Biochemist: The target is PurS, a subunit of bacterial phosphoribosylformylglycinamidine synthase: MKVKIYVTHKKGILDPQGKTVETALLSLGYKNISGVKIEKYIELEIDGKSKEEAEKQVKKMCDELLSNPIIEQYRFEVEQ

The starting design is an antibody Fv: VH: QVQLQQSGPRLVRPSQTLSLTCAISGDSISNSFAFWSWIRQSPSRGLEWLGRTYYYYTLVNDYAVSVKSRITVNPDTSRNQFTLQLNSVTPEDTALYYCARNGNRKGDTKGHYWGQGTLVTVSS VL: QSALTQPASVSGSPGQSITISCTGTSSDVERYDFFTWYQQHPDKAPKVLLYYDDNRPSGVSSRFSGSKSGNTASLTISGLQAEDQADYHCSSNADGGTVVFGGGTKLTVL

Computed backbone of the complex, before any changes:
Amino acid sequence: MKVKIYVTHKKGILDPQGKTVETALLSLGYKNISGVKIEKYIELEIDGKSKEEAEKQVKKMCDELLSNPIIEQYRFEVEQ
Amino acid sequence: QVQLQQSGPRLVRPSQTLSLTCAISGDSISNSFAFWSWIRQSPSRGLEWLGRTYYYYTLVNDYAVSVKSRITVNPDTSRNQFTLQLNSVTPEDTALYYCARNGNRKGDTKGHYWGQGTLVTVSS
Amino acid sequence: QSALTQPASVSGSPGQSITISCTGTSSDVERYDFFTWYQQHPDKAPKVLLYYDDNRPSGVSSRFSGSKSGNTASLTISGLQAEDQADYHCSSNADGGTVVFGGGTKLTVL
Repeated sequence: MKVKIYVTHKKGILDPQGKTVETALLSLGYKNISGVKIEKYIELEIDGKSKEEAEKQVKKMCDELLSNPIIEQYRFEVEQ
Repeated sequence: QVQLQQSGPRLVRPSQTLSLTCAISGDSISNSFAFWSWIRQSPSRGLEWLGRTYYYYTLVNDYAVSVKSRITVNPDTSRNQFTLQLNSVTPEDTALYYCARNGNRKGDTKGHYWGQGTLVTVSS
Repeated sequence: QSALTQPASVSGSPGQSITISCTGTSSDVERYDFFTWYQQHPDKAPKVLLYYDDNRPSGVSSRFSGSKSGNTASLTISGLQAEDQADYHCSSNADGGTVVFGGGTKLTVL
């Protein structure tokens, strides 16, 4: 089963990579843009589990490693 | 276990830069499960979080609004330590300074630790 | 000055239970979360008693427990002992990934 995990910054958290990219785009002349964000997209495969078991395992992986709850939030999709 | 050992000058003149070092044993400064923080304590202000440095896919720093214009916290991976620099100090910056490690998510196995403290006096 | 309000002092007798509150009071902060409690004996660094509101590190007595409701965290010390006499601090995650501390509570064991 393929899993797609989206890890994004919480509201108000500084995104240094997003700011760096935004500054570079402004320097290239793209002056009508703002709010550039760089977030994390993680793909993995889980074998030998039901969809429900896979969802529980993915939640645990996010809580233990893939997301820092102080600064980030996550959502995921499990595809058969 | 993790230990945090602080060093640096204990007397700083007004307008100069306060610099402190926190050496880490039992963990790596690059451990993405950890926040590496500086906190100070004074009778007039109690405990005050100053800022932190950490590695989480990239190097990140967060600073308290009250000191953001004057503070830098830098990791040094080769020496496994991190530093506090606080510019343009005044006597109001006189305090007991601590470094600290905090685990930042459930997978952390090392836990929370504070350095021994360094009393820094800012006076002429 | 303090973004978190704690009582200045609390007292109790040996064997009693006491509770220390910590309330987020700044209107500039949308949410207080991930409360941490610290015990500090005289001339010592603070020691973490509880983190993430109610999680107890290894080696911390089960007499210490925590709870949270809204912007208020509570530390409960059951079976009060003489060595519990200390200063108790709270901290919270605040907007922008910053950390704020309470003013501290002096616990006296009578």

How does it sit?

Structural biologist: All structures and outcomes here are computed predictions, untested by experiment. Numbering runs sequentially along each chain.

The target's I70 lies against heavy-chain F35 and light-chain F34, Y52 and N93. Heavy-chain CDR-H3 meets the target's D63 to L65 and N68, while CDR-H2 reaches its Q17, K40, N68, I71 and E72. Each trial alters the template, the best design so far.

Biochemist: Would R to W at light-chain position 31 make binding weaker or stronger?

Structural biologist: Probably neither; the prediction is roughly equal. Arginine has no stable target contact, and tryptophan only grazes the target's K11. The template stays.

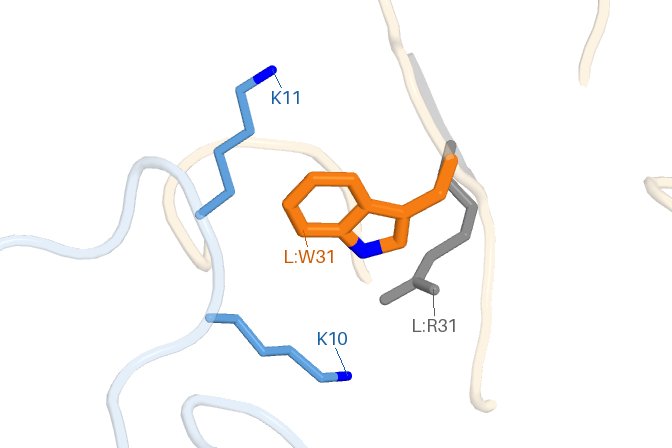
Light-chain R to W at position 31, with the old side chain gray, the new one orange, and target K10 and K11 blue. The close-ups each come from a single predicted structure, whose polar contacts are dashed; the text follows the consensus of the predictions, so the two can differ.

Biochemist: How does G to E at heavy-chain position 107 look?

Structural biologist: Poor; predicted binding deteriorates. This CDR-H3 glycine hydrogen-bonds to the target's E64, backbone to backbone. With glutamate, the complex cannot be placed reliably. Such a close approach may leave little room for a side chain, so glycine stays.

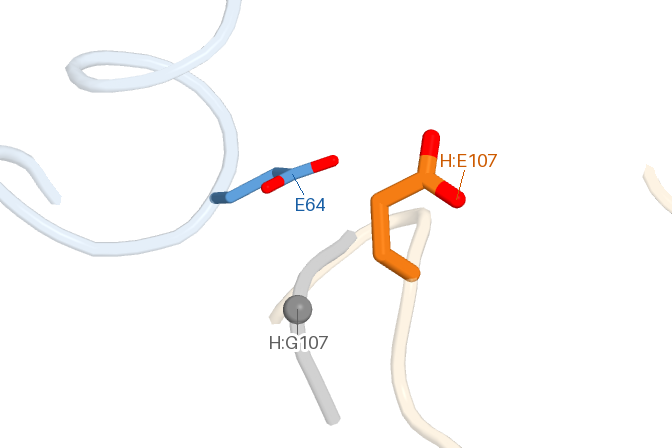
Heavy-chain G to E at position 107, with target E64.

Biochemist: Does V to I at heavy-chain position 60 cost affinity?

Structural biologist: No, predicted affinity is about the same. Neither residue makes lasting contact from this CDR-H2 site, so the extra carbon seems to add little. Valine remains.

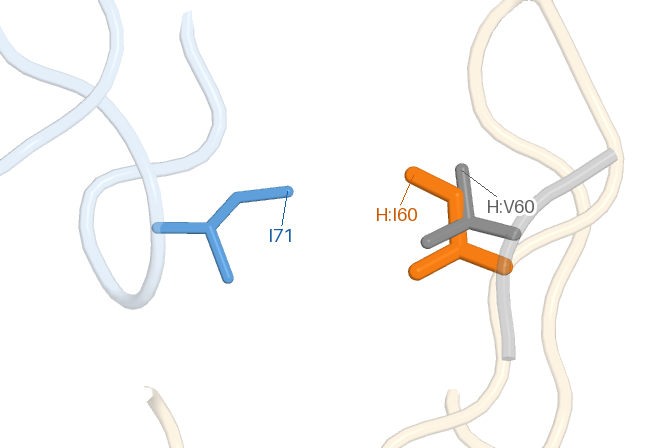
Heavy-chain V to I at position 60, with target I71.

Biochemist: Is Y to G at heavy-chain position 57 bad news?

Structural biologist: No, it's good news for predicted binding. Tyrosine rests against the target's K40, whereas glycine has no steady partner, so the contacts don't explain the gain. Perhaps glycine lets CDR-H2 settle more comfortably. This becomes the template.

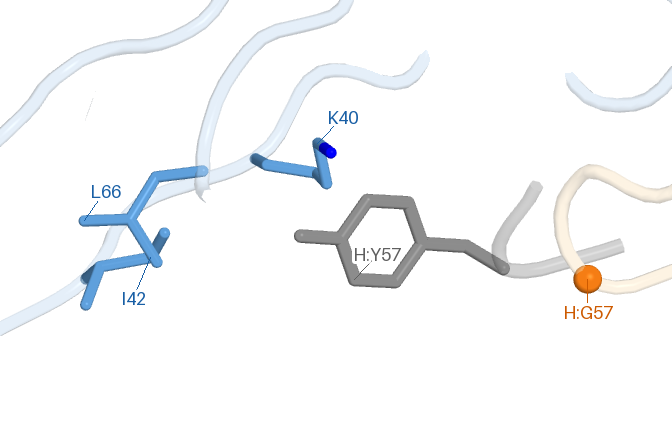
Heavy-chain Y to G at position 57, with target K40, I42 and L66.

Biochemist: Could Y to A at light-chain position 52 boost binding?

Structural biologist: No, it is expected to stay level. Alanine gives up this CDR-L2 ring's packing against the target's P69 and I70, while heavy-chain Y56 gains a hydrogen bond to the target's H9, which may compensate. The template keeps tyrosine.

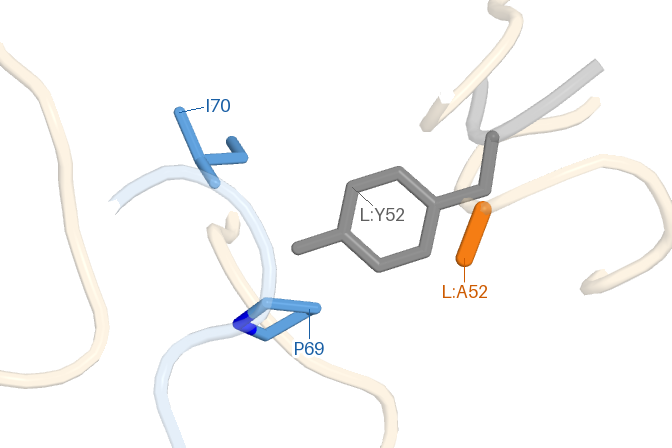
Light-chain Y to A at position 52, with target P69 and I70.

Biochemist: Would F to N at heavy-chain position 35 weaken binding or strengthen it?

Structural biologist: Weaken it greatly, by the prediction. This CDR-H1 phenylalanine lies against the target's I70, and with asparagine no dependable arrangement emerges. A small polar amide is probably a poor cover for that hydrophobic side chain. Phenylalanine stays.

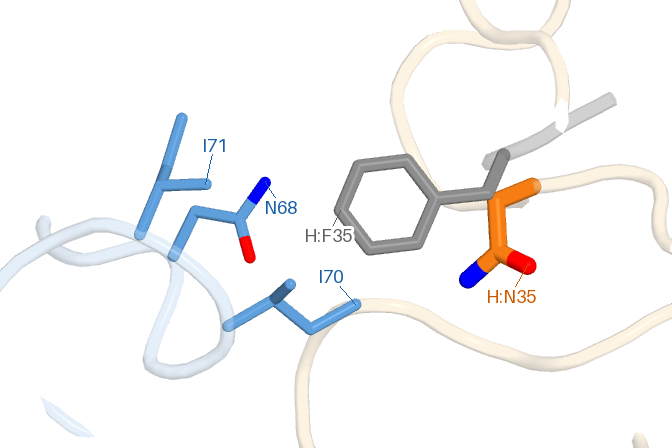
Heavy-chain F to N at position 35, with target N68, I70 and I71.

Biochemist: How does G to N at heavy-chain position 107 look?

Structural biologist: Very poor; modelled binding falls sharply. Glycine bonds to the backbone of the target's E64, but the asparagine variant has no convincing placement and is dropped. Since asparagine is neutral, size or backbone geometry seems a likelier problem here than charge alone.

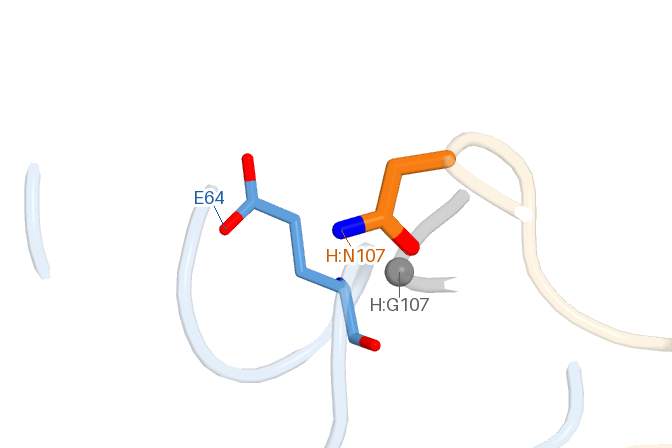
Heavy-chain G to N at position 107, with target E64.

Biochemist: Does a trial pairing R to N at heavy-chain position 105 with F to M at light-chain position 34 retain less affinity?

Structural biologist: No, computed affinity is about the same. Like arginine, asparagine touches the target's E64 and L65 and hydrogen-bonds to the L65 backbone; it adds a bond to the S67 backbone. Methionine preserves the ring's hydrophobic contact with the target's P69 and I70. Elsewhere, contacts with the target's N68 grow while some packing on E64 and P69 goes. Neither change is kept.

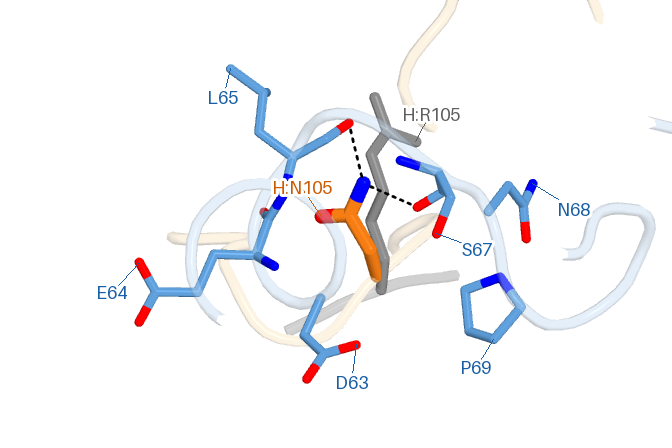
Heavy-chain R to N at position 105, with target D63 to L65 and S67 to P69.

Biochemist: Is Y to K at heavy-chain position 56 bad news?

Structural biologist: No, good news: predicted binding improves. Tyrosine lies against the target's K40, I71 and E72, hydrogen-bonding to E72. Lysine instead forms a salt bridge with E72 and a hydrogen bond to the target's H9, packing against both. Its flexible, positively charged side chain seems to suit this polar patch, and it enters the template.

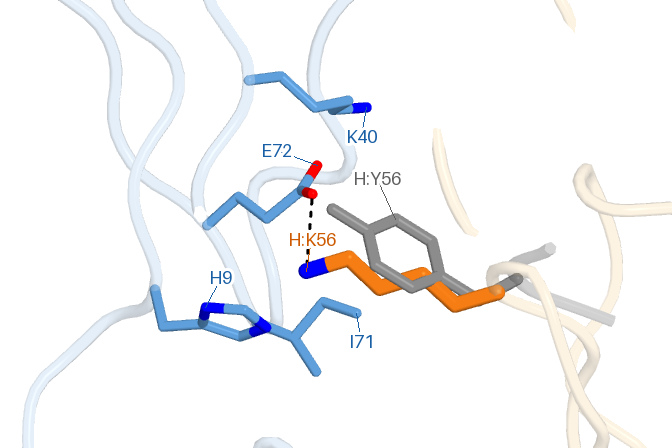
Heavy-chain Y to K at position 56, with target H9, K40, I71 and E72.

Biochemist: Could K to Y at heavy-chain position 56, with K to R at heavy-chain position 106, boost binding?

Structural biologist: No, the pair is predicted to reduce it. Tyrosine trades the salt bridge with the target's E72 for a hydrogen bond and loses the bond to H9. Arginine reproduces lysine's contacts with the target's D63 and E64, while light-chain Y52 leaves the target's I70. The previous trial points to the reversal at 56, though arginine's own effect isn't isolated. Both lysines stay.

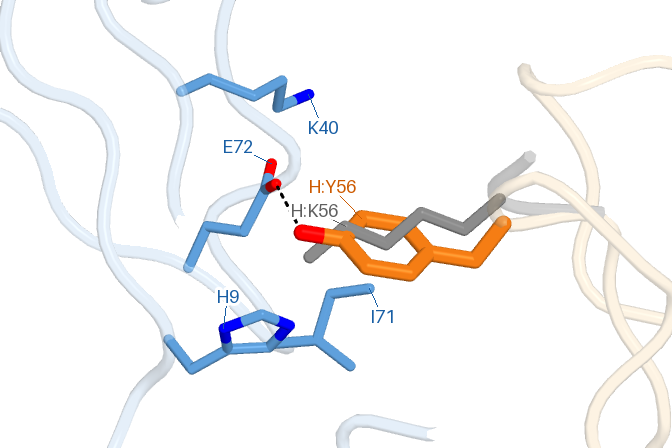
Heavy-chain K to Y at position 56, with target H9, K40, I71 and E72.

Biochemist: Would G to S at heavy-chain position 107 make binding weaker or stronger?

Structural biologist: Weaker, the prediction says. Serine keeps the backbone bond to the target's E64 and adds another hydrogen bond there. However, despite some new packing elsewhere, heavy-chain K106 loses the target's D63, and heavy-chain R105 leaves E64 and sits near the target's like-charged K40. Even a small side chain appears to disturb this loop, so glycine remains.

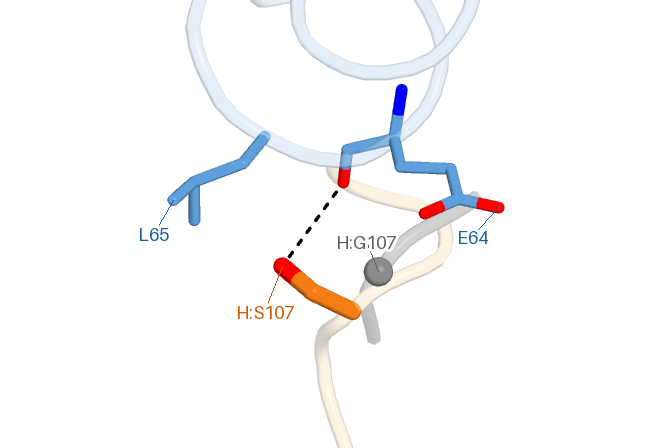
Heavy-chain G to S at position 107, with target E64 and L65.

Biochemist: How does G to L at light-chain position 96 look?

Structural biologist: Poor; computed binding deteriorates. This CDR-L3 glycine brushes the target's G12 and I13, while leucine packs against G12. That alone doesn't explain the loss; the loop may need glycine's flexibility. The template is unchanged.

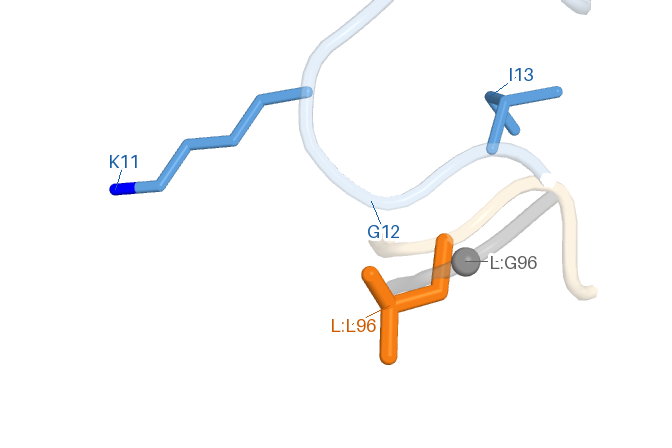
Light-chain G to L at position 96, with target K11, G12 and I13.

Biochemist: Does T to V at heavy-chain position 58, with L to F at heavy-chain position 59, leave less affinity?

Structural biologist: No, the variant is predicted to hold more. Neither old residue has a steady contact in the template. Valine now rests against the target's Q17, phenylalanine finds no lasting partner, and heavy-chain K56 loses packing on the target's E72 but keeps the salt bridge. Replacing threonine's hydroxyl with a methyl may improve the fit, or phenylalanine may shape the loop; this trial cannot separate them. Both carry forward.

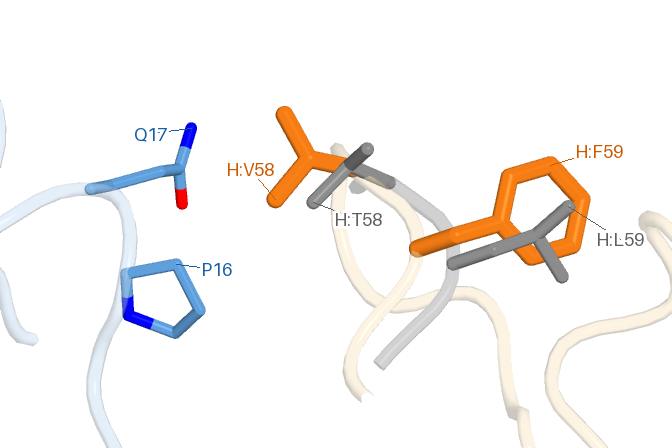
Heavy-chain T to V at position 58 and L to F at position 59, with target P16 and Q17.

Biochemist: Is F to Y at heavy-chain position 33 bad news?

Structural biologist: Yes, predicted binding weakens. Both rings meet the target's L65 from CDR-H1, but heavy-chain K106 loses its backbone bond to the target's D63. The added hydroxyl may nudge CDR-H3 out of position. Phenylalanine stays.

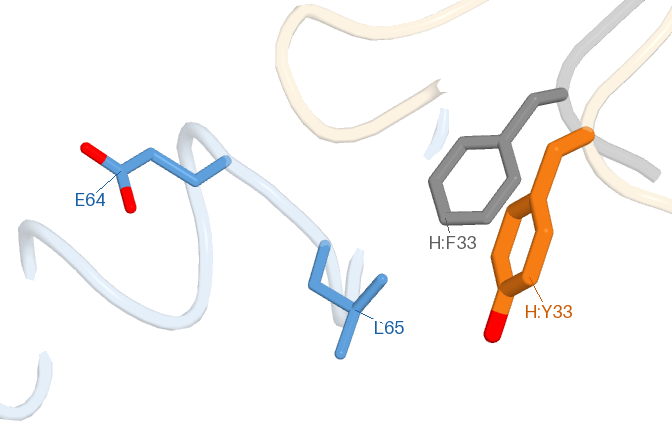
Heavy-chain F to Y at position 33, with target E64 and L65.

Biochemist: Could N to G at both heavy-chain position 104 and light-chain position 93 boost binding?

Structural biologist: No, a large drop is predicted. The heavy-chain asparagine contacts the target's N68, and the light-chain one its I70. With both gone, the binding arrangement becomes uncertain. Glycines may remove packing and loosen both loops, but the blame can't be apportioned. Neither is adopted.

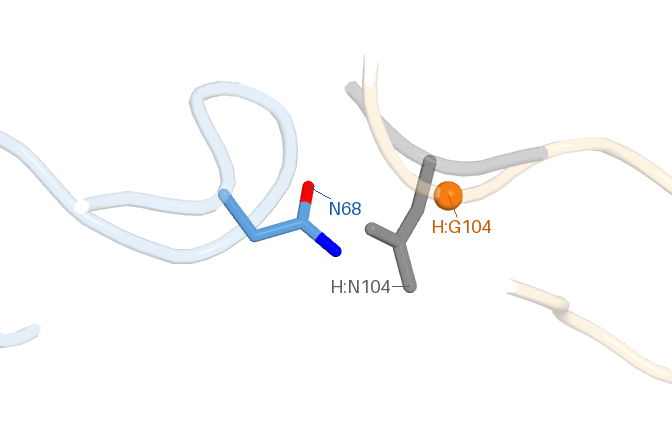
Heavy-chain N to G at position 104, with target N68.

Biochemist: Would N to L at heavy-chain position 104 make binding weaker or stronger?

Structural biologist: Much weaker, by the prediction. Asparagine sits against the target's N68, whereas leucine yields no trustworthy placement. Their sizes are similar, so the amide's polarity or flat shape probably matters. Asparagine stays.

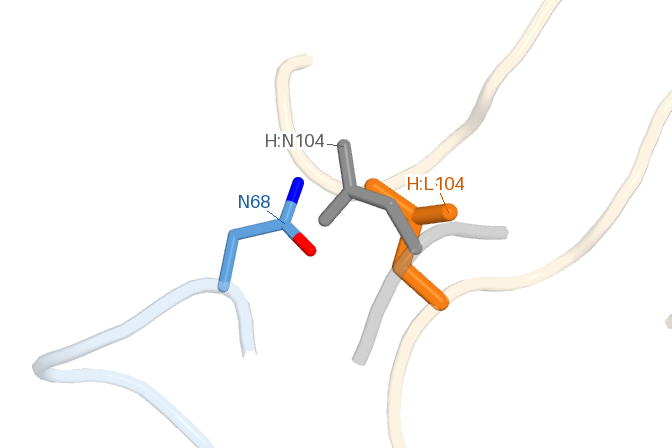
Heavy-chain N to L at position 104, with target N68.

Biochemist: Which design is best overall?

Structural biologist: The template carrying heavy-chain K56, G57, V58 and F59: VH: QVQLQQSGPRLVRPSQTLSLTCAISGDSISNSFAFWSWIRQSPSRGLEWLGRTYYKGVFVNDYAVSVKSRITVNPDTSRNQFTLQLNSVTPEDTALYYCARNGNRKGDTKGHYWGQGTLVTVSS VL: QSALTQPASVSGSPGQSITISCTGTSSDVERYDFFTWYQQHPDKAPKVLLYYDDNRPSGVSSRFSGSKSGNTASLTISGLQAEDQADYHCSSNADGGTVVFGGGTKLTVL

It is predicted to bind far better than the start, with moderate confidence in the interface. All the retained changes lie in CDR-H2, where unchanged heavy-chain V60 now meets the target's L14 and P16.

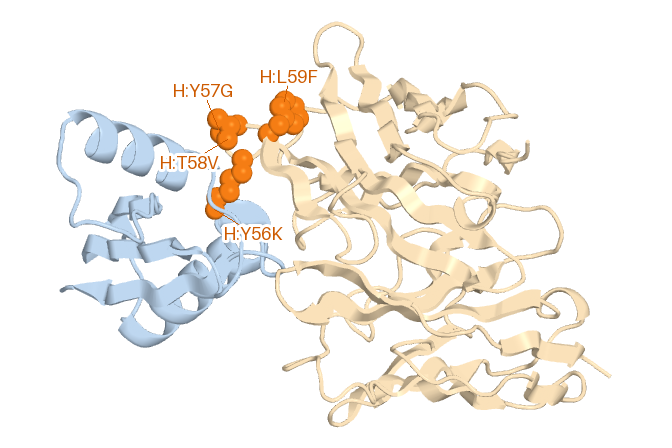
The final complex, with the target pale blue, the binder pale orange and side chains that differ from the start as orange spheres.

Biochemist: What does this target want from a binder?

Structural biologist: The predictions favor hydrophobic cover for the target's P69 to I71, from heavy-chain F35 and Y54 and light-chain F34, with light-chain N93 alongside. Light-chain Y52 appears dispensable. In the heavy chain, they favor phenylalanine at 33 against the target's L65, asparagine at 104 against its N68, and glycine at 107 for backbone pairing with its E64. They also prefer heavy-chain lysine at 56 for the target's H9 and E72, glycine at 57, and valine at 58, beside the target's Q17, together with phenylalanine at 59.

They argue against adding a side chain at heavy-chain 107, a small polar residue at heavy-chain 35, tyrosine at heavy-chain 33, and leucine at heavy-chain 104 or light-chain 96.